User: The target is small ribosomal subunit protein uS10 from Halobacteriales.

Target sequence: MPFVTKLSFESGDREVLDRVVNDIKERAAHKGVQLKGPHPHPATEVSAPQYKRLQPGDGFEPWKFSVYTRDIEIHDHDQFAREVAGDEYPESIHVEANVEQRSGVGT

Starting binder sequence: SLSLPEKAKILASIVLELAAGGADPEELIKEALEIIESKRDPNRARIRYEELKRKPPEEAAKIIWELFAKLVGPKGPPPPFLQ

Predicted structure:
Amino acid sequence: MPFVTKLSFESGDREVLDRVVNDIKERAAHKGVQLKGPHPHPATEVSAPQYKRLQPGDGFEPWKFSVYTRDIEIHDHDQFAREVAGDEYPESIHVEANVEQRSGVGT
Amino acid sequence: SLSLPEKAKILASIVLELAAGGADPEELIKEALEIIESKRDPNRARIRYEELKRKPPEEAAKIIWELFAKLVGPKGPPPPFLQ
């Protein structure tokens, strides 16, 4: 039965994020696993402006950072998908996994 | 599930309210740690909760933001209310 595991990786650390997803892609290629992506998303800018305890113009800038996202799909390989979803990643990497079974014929 | 930008916005609000002396500092700390720790390490979340609820709310807010900034990346800027 065909299925797809979709994983979304987020981080403020672009270098670590790309290293993580590229390693997964290389592991998939080595095992002959069908993997799509990594698909990048436009960076999301986040700003945390200073409030009344830290007055604007006190020499502190708002805390700004970019969030980067990479999406991958692992097709028809439950064991590899479970390994990737269950791996430990650096603390700066946030991972979401969703498994979809492709419907094609009624049971 | 919350994206990292959504987590940052919520955490910034919680941290500022906690530092300003919000009405329920223990609940604010609990909510912040659930966002930071997620389901990865519930024991660490519980231990941090017990430690932080004993601190002045302003100090707890500073520590919470520092924990989140570290999770964003090793080059994160300082907390917006550091001083």

Reply: All structures and binding outcomes here come from computational prediction, not measurement.

User: The first variant makes substitutions K70H and Q83E in the binder. K70, in helix 4, grazes target E91, while Q83 has no steady contact. Is binding tightened or loosened?

Reply: Seemingly neither, by prediction, so the starting design remains the incumbent, the best so far. H70 hydrogen-bonds to target E91 and E83 stays free. That bond may be too exposed to add much.

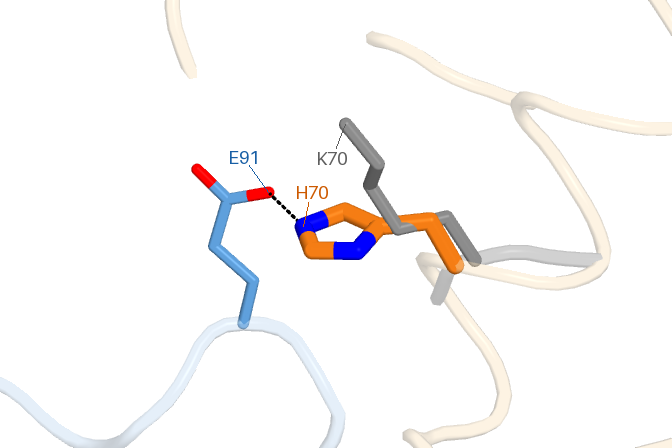
K70H beside target E91, with the old side chain gray, the new one orange and target residues blue. These views use one predicted model apiece and draw its polar contacts as dashes; the description keeps to bonds found in a majority of the models.

User: Binder S1 and S3 brush target E96 and E10, respectively. What consequence do S1R and S3V have?

Reply: Predicted binding becomes weaker, and both are dropped. The variant has no reliable placement on the target, so contacts cannot show why.

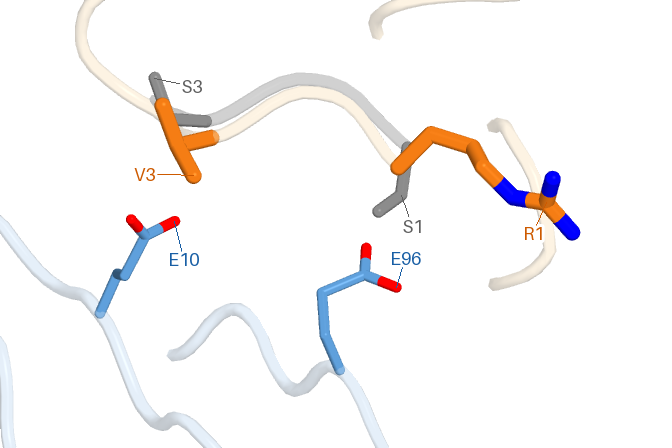
S1R and S3V with target E10 and E96.

User: Binder A19, in helix 1, has no lasting contact, and R40, in helix 2, skims target I93. What's the binding outcome of A19P with R40D?

Reply: No meaningful shift is predicted, and the incumbent stays. Neither new residue holds on to the target. Tolerance of a proline and a charge reversal suggests that these positions contribute little here.

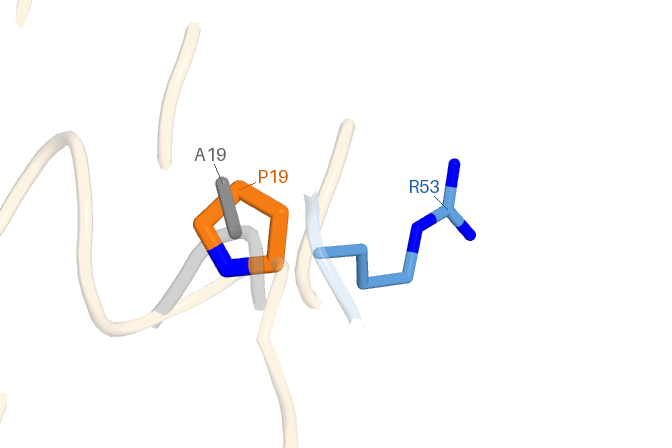
A19P near target R53, with the old binder laid onto the new pose.

User: R40H changes that same arginine, and P77F replaces a binder loop proline lightly touching target W63 and K64. Is binding tightened or loosened?

Reply: Loosened, by the look of the prediction, so neither is kept. No convincing pose emerges. Since position 40 tolerates aspartate, the bulky F77 is a plausible cause, but it is not tested alone.

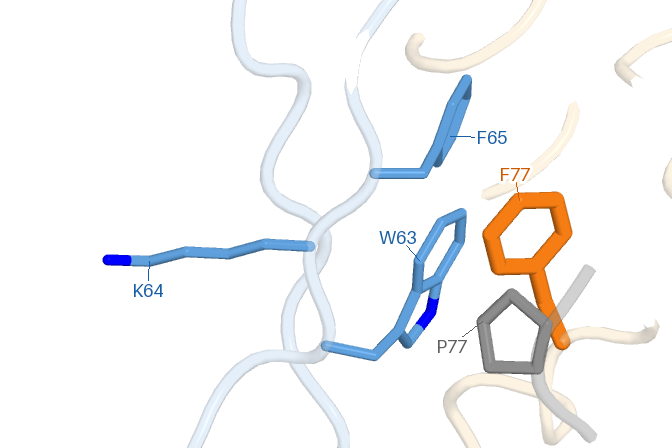
P77F with target W63, K64 and F65.

User: Binder L71, in helix 4, rests against target E91. What does L71Q do to binding?

Reply: Predicted binding is unchanged, and leucine stays. Q71 lies against target H94 and hydrogen-bonds to it through its own backbone. Binder A12 and A19 also meet target P49 and Y51, respectively. The contacts seem to be rearranged without net benefit.

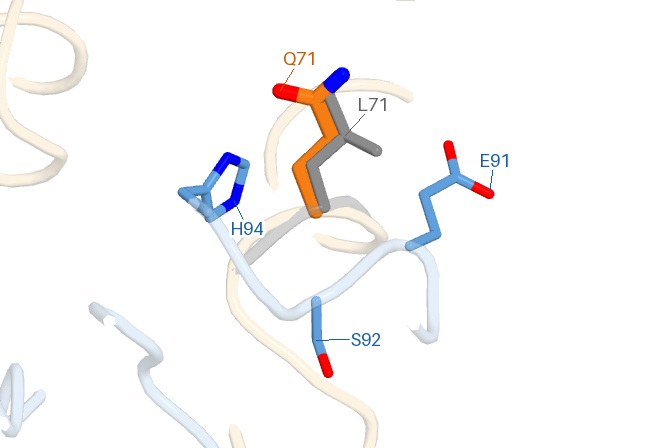
L71Q with target E91, S92 and H94.

User: Binder A12 and A20, both in helix 1, only just reach target A48 and R53, respectively. What's the outcome of A12L with A20E?

Reply: A predicted improvement, making this the incumbent. L12 packs against target A48 and W63, and E20 against target Y51. Binder K70 settles on target E91, while binder F68 and F81 lose target W63 and L54. Leucine plausibly fills hydrophobic space that alanine leaves empty, though the two substitutions share the credit.

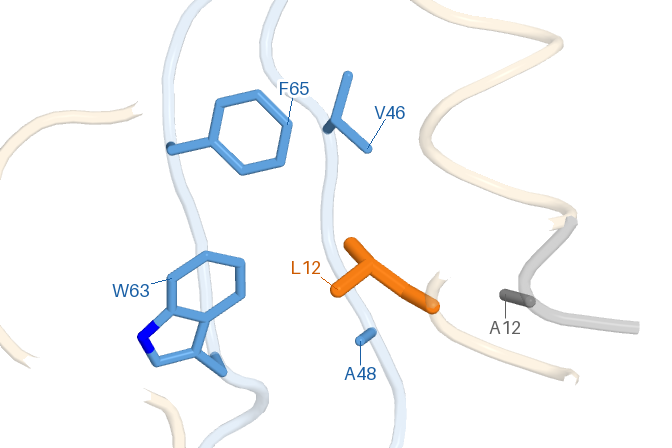
A12L with target V46, A48, W63 and F65.

User: Binder P74, in the loop after helix 4, now lies against target F65. With P74I, is binding tightened or loosened?

Reply: Tightened, the prediction suggests, and I74 is carried forward. It still contacts target F65, and binder P80 gains target W63, although binder G73 and P77 lose backbone hydrogen bonds to target D13 and W63. Isoleucine may cover the aromatic surface better, or let the loop settle differently.

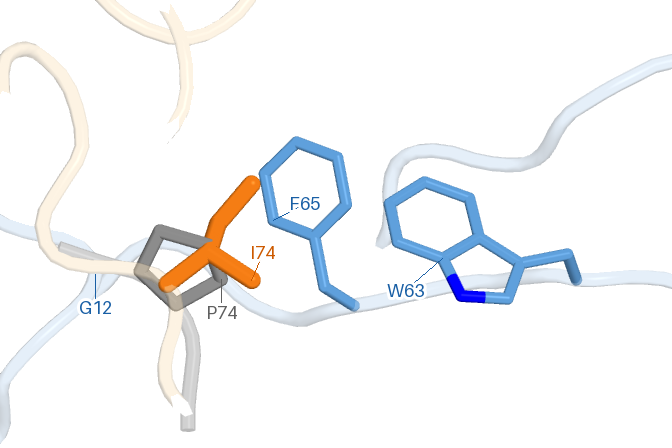
P74I with target G12, W63 and F65.

User: Here binder S1 hydrogen-bonds to target E96, and P77 grazes target W63. What consequence do S1R and P77N have?

Reply: None is predicted, so the incumbent holds. R1 gives up the hydrogen bond and only brushes target E96, while N77 still grazes target W63. That bond looks dispensable. Tolerance of R1 also casts suspicion on S3V in the earlier pair, although the background differs.

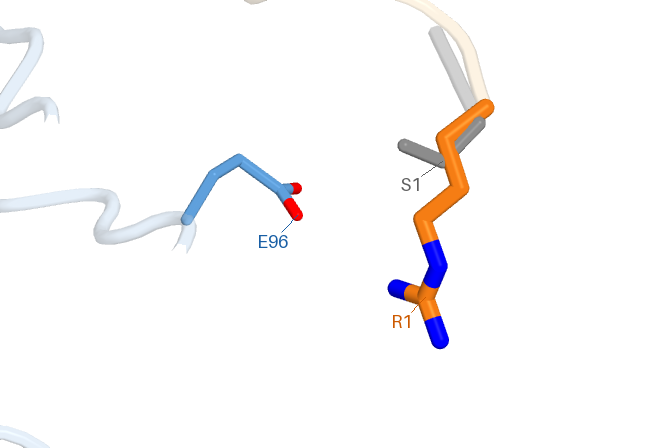
S1R beside target E96.

User: Binder P5, early in helix 1, sits on target T44 and V67, while F81 has no steady partner. What's the outcome of P5D with F81L?

Reply: No meaningful shift in predicted binding, and neither is adopted. D5 keeps both contacts but brings negative charge near target E10. L81 reaches target K52, and binder P80 loses target W63. Gains and penalties may cancel, or each may be small.

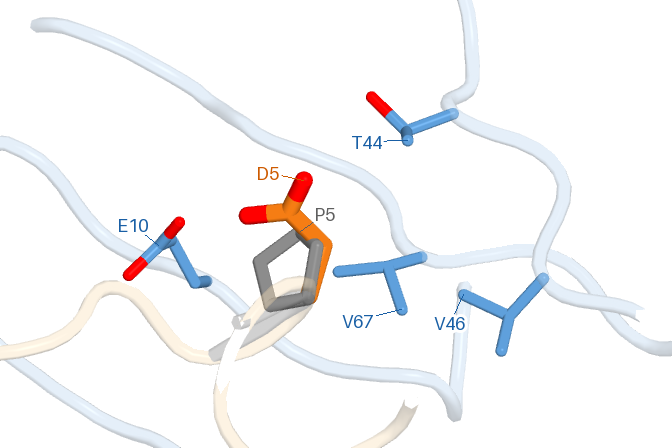
P5D with target E10, T44, V46 and V67.

User: Binder K70 leans on target E91. With K70R alone, is binding tightened or loosened?

Reply: Apparently neither in the model, so lysine stays. R70 leans on the same glutamate, and swapping one long, positive side chain for another seems to offer nothing new here.

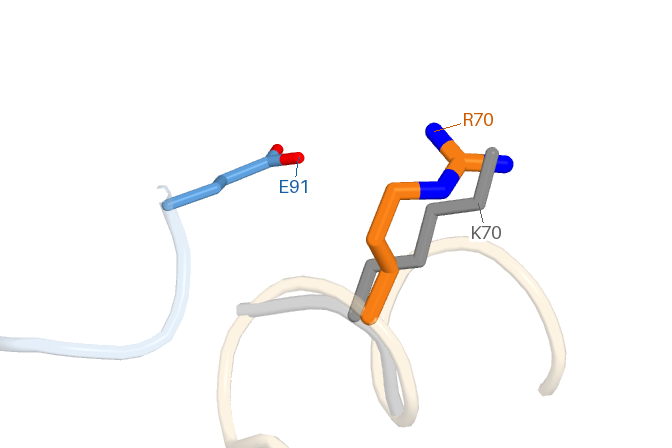
K70R beside target E91.

User: Binder F68, in helix 4, contacts target F65, and K70 contacts target E91. What follows from F68G with K70Q?

Reply: Predicted binding is unchanged, as is the incumbent. G68 loses the contact, Q70 rests on target E91 and hydrogen-bonds to it, and binder G73 regains its backbone bond with target D13. Either these compensate, or the phenylalanine matters less than its size suggests.

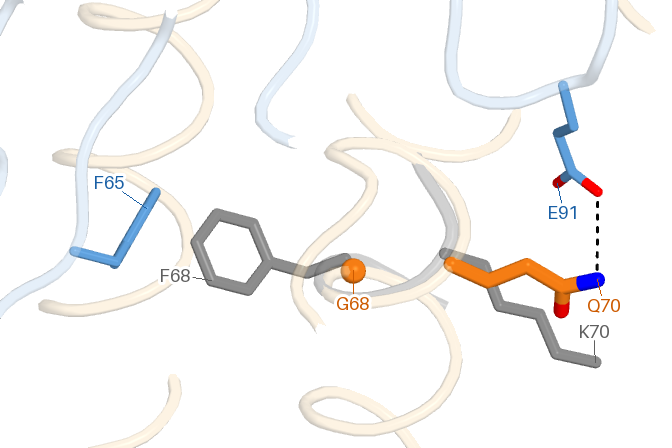
K70Q and F68G with target F65 and E91.

User: Binder L16, in helix 1, skims target P49, and F81 remains unengaged. What's the binding outcome of L16P with F81W?

Reply: A predicted reduction, so both are discarded. P16 meets target Y51 and W81 meets target A48, but binder P80 loses target W63. Proline may distort the helix more here than at 19, nearer its end, or tryptophan may displace the tail. The pair leaves this unresolved.

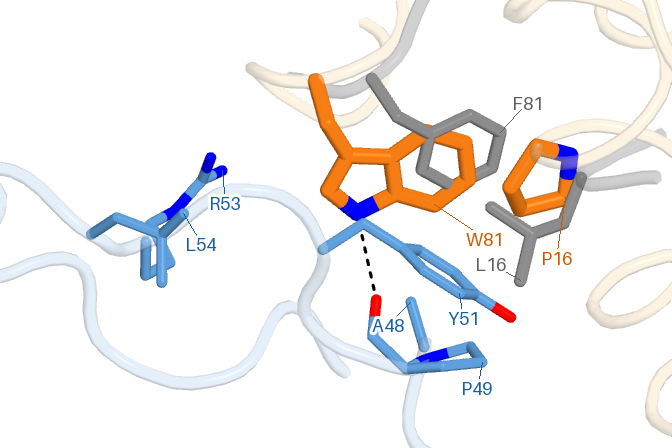
F81W and L16P with target A48, P49, Y51, R53 and L54.

User: In the incumbent, neither binder E20 nor E51, in helix 3, has a stable contact. With E20I and E51L, is binding tightened or loosened?

Reply: Neither, going by the prediction, and both glutamates stay. I20 reaches target Y51, while L51 makes no lasting contact. Extra hydrophobic surface at this edge seems to earn little.

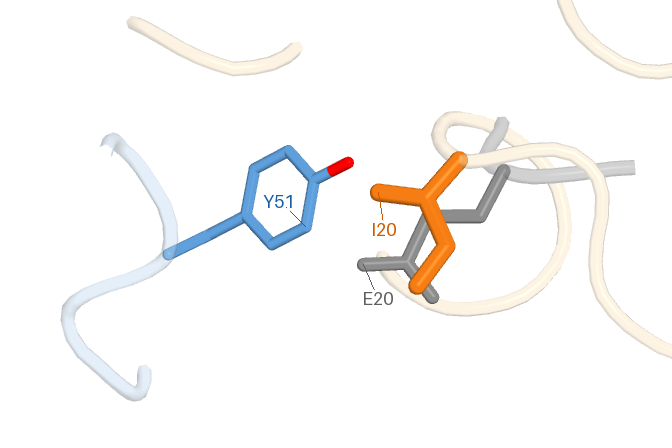
E20I beside target Y51.

User: Binder P5 rests on target T44 and V67, and K9, a helical turn along, brushes target V46. What consequence do P5V and K9R have?

Reply: Predicted binding becomes stronger, giving a new incumbent. V5 keeps the same partners, and R9 packs against target V46. Valine may fit the strand surface better, and arginine may cover more of it, but their contributions are not separated.

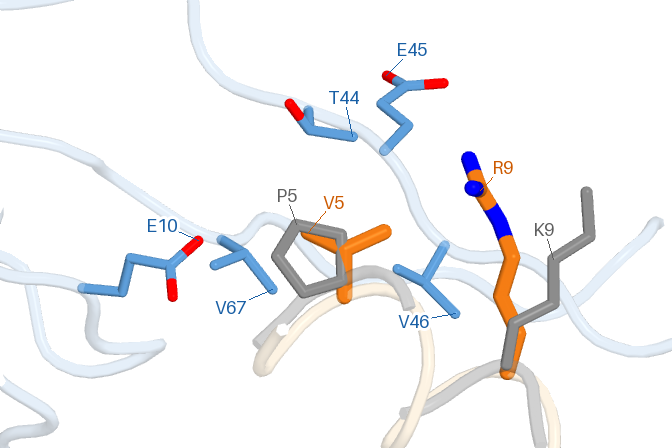
P5V and K9R with target E10, T44, E45, V46 and V67.

User: Binder V72, in helix 4, touches target F65 and shares a backbone hydrogen bond with target G12. Q83 is free. What's the outcome of V72E with Q83Y?

Reply: A reduction is predicted, and the incumbent stands. E72 abandons both partners to rest on and hydrogen-bond with target H94, while Y83 stays free. Backbone bonds form elsewhere, but binder R9, F68 and L71 lose their packing or bonding with target V46, F65 and H94, respectively. Most likely, a charge at 72 suits the hydrophobic patch poorly and shifts the interface, though V72E is not isolated.

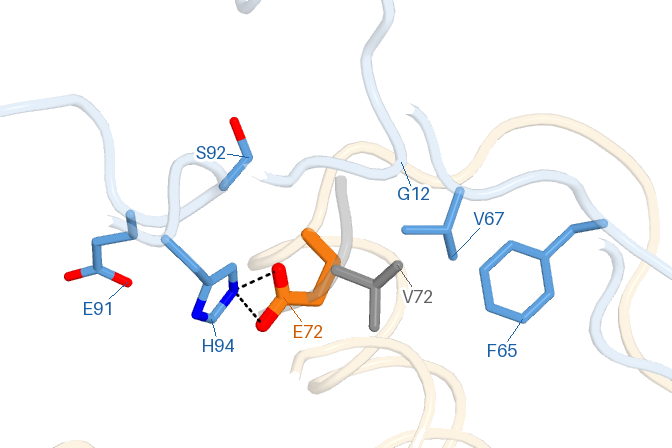
V72E with target G12, F65, V67, E91, S92 and H94.

User: Binder L16 now sits against target P49. With L16V, is binding tightened or loosened?

Reply: Seemingly neither, as modelled, so leucine remains. The shorter V16 only grazes target A48 and P49, suggesting that close packing here is optional.

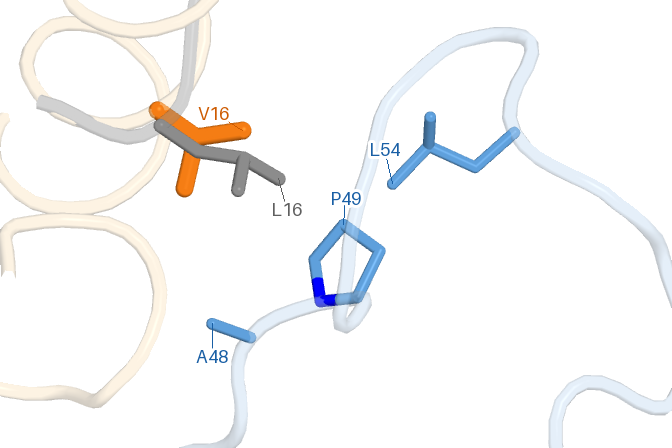
L16V with target A48, P49 and L54.

User: Binder R9 lies on target V46, and E20 has no firm contact. What do R9H and E20T do to binding?

Reply: Predicted binding is unchanged, and neither is retained. H9 still covers target V46, and T20 brushes target Y51. Binder L16 also gains target Y51, and binder P77 makes a backbone hydrogen bond to target W63. Position 9 may need packing more than arginine's charge.

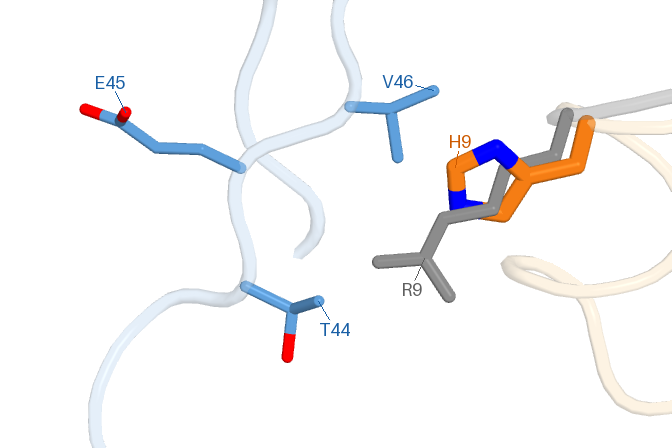
R9H with target T44, E45 and V46.

User: Binder K70 contacts target E91, while L71 rests on target H94 and hydrogen-bonds to it through the backbone. What's the outcome of K70R with L71F?

Reply: A predicted improvement, and this becomes the incumbent. R70 forms a salt bridge with target E91, and F71 keeps both interactions with target H94. Binder R9 and G73 gain hydrogen bonds to the backbones of target E45 and D13. Since K70R alone is neutral in an earlier background, the gain plausibly comes from an aromatic ring against the histidine, or from the pair together.

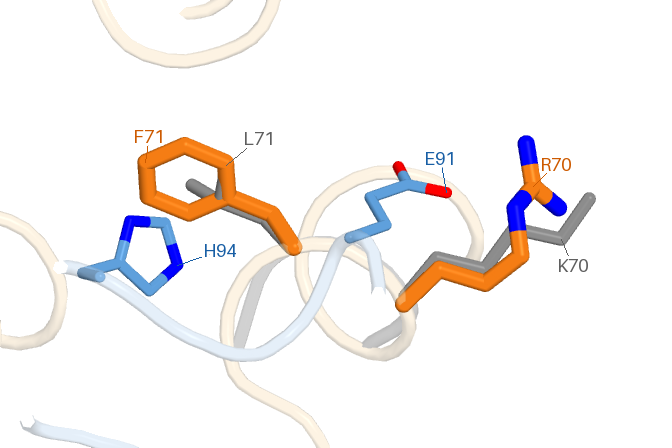
L71F and K70R with target E91 and H94.

User: Binder A19 has no steady contact. With A19G, is binding tightened or loosened?

Reply: Neither, by the look of the prediction, so alanine stays. G19 also has no partner, and binder R40 loses a contact with target E91, apparently at little cost.

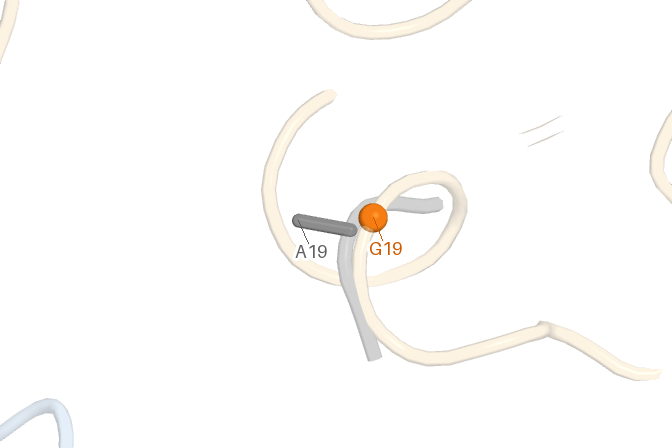
A19G, with no target residue close enough to be drawn.

User: Which design is best overall, and what does this target want from a binder?

Reply: The best carries P5V, K9R, A12L, A20E, K70R, L71F and P74I. It is predicted to bind far better than the start, with a confidently modelled interface.

Final binder sequence: SLSLVEKARILLSIVLELAEGGADPEELIKEALEIIESKRDPNRARIRYEELKRKPPEEAAKIIWELFARFVGIKGPPPPFLQ

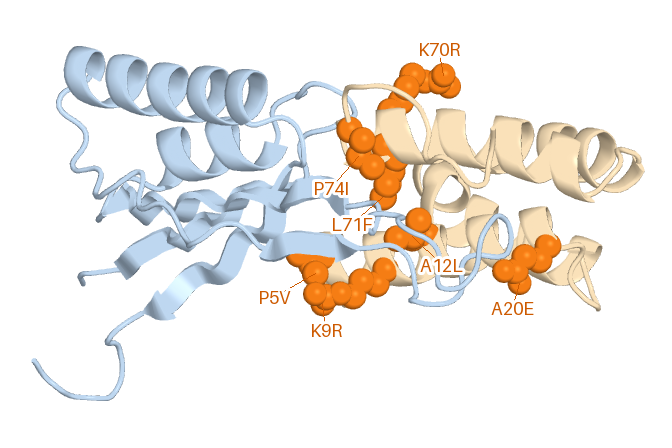
The final complex, with the target pale blue, the binder pale orange and side chains that differ from the start as orange spheres.

The predictions favor hydrophobic coverage of target W63 and F65, supplied by binder A8, L12, W65, F68, V72, I74, P79 and P80. Isoleucine at 74 is the only gain traced to a single substitution, while F68 appears replaceable. Along the neighboring strands, they favor nonpolar binder L4 and V5 against target V67, and a sizeable side chain at 9 over target V46.

Around that core, they favor an aromatic residue at binder 71 against target H94, paired with R70 bridging to target E91. Binder K75 forms a salt bridge with target D13, and the backbones of binder L4, V72 and G73 hydrogen-bond to the target's E10 to D13 stretch. Binder positions 19 and 20 tolerate varied side chains.

The predictions caution against a negative charge at binder 72, proline at 16, bulky aromatics at 77 or 81, and valine at 3, though each of these suspects appears only alongside another substitution.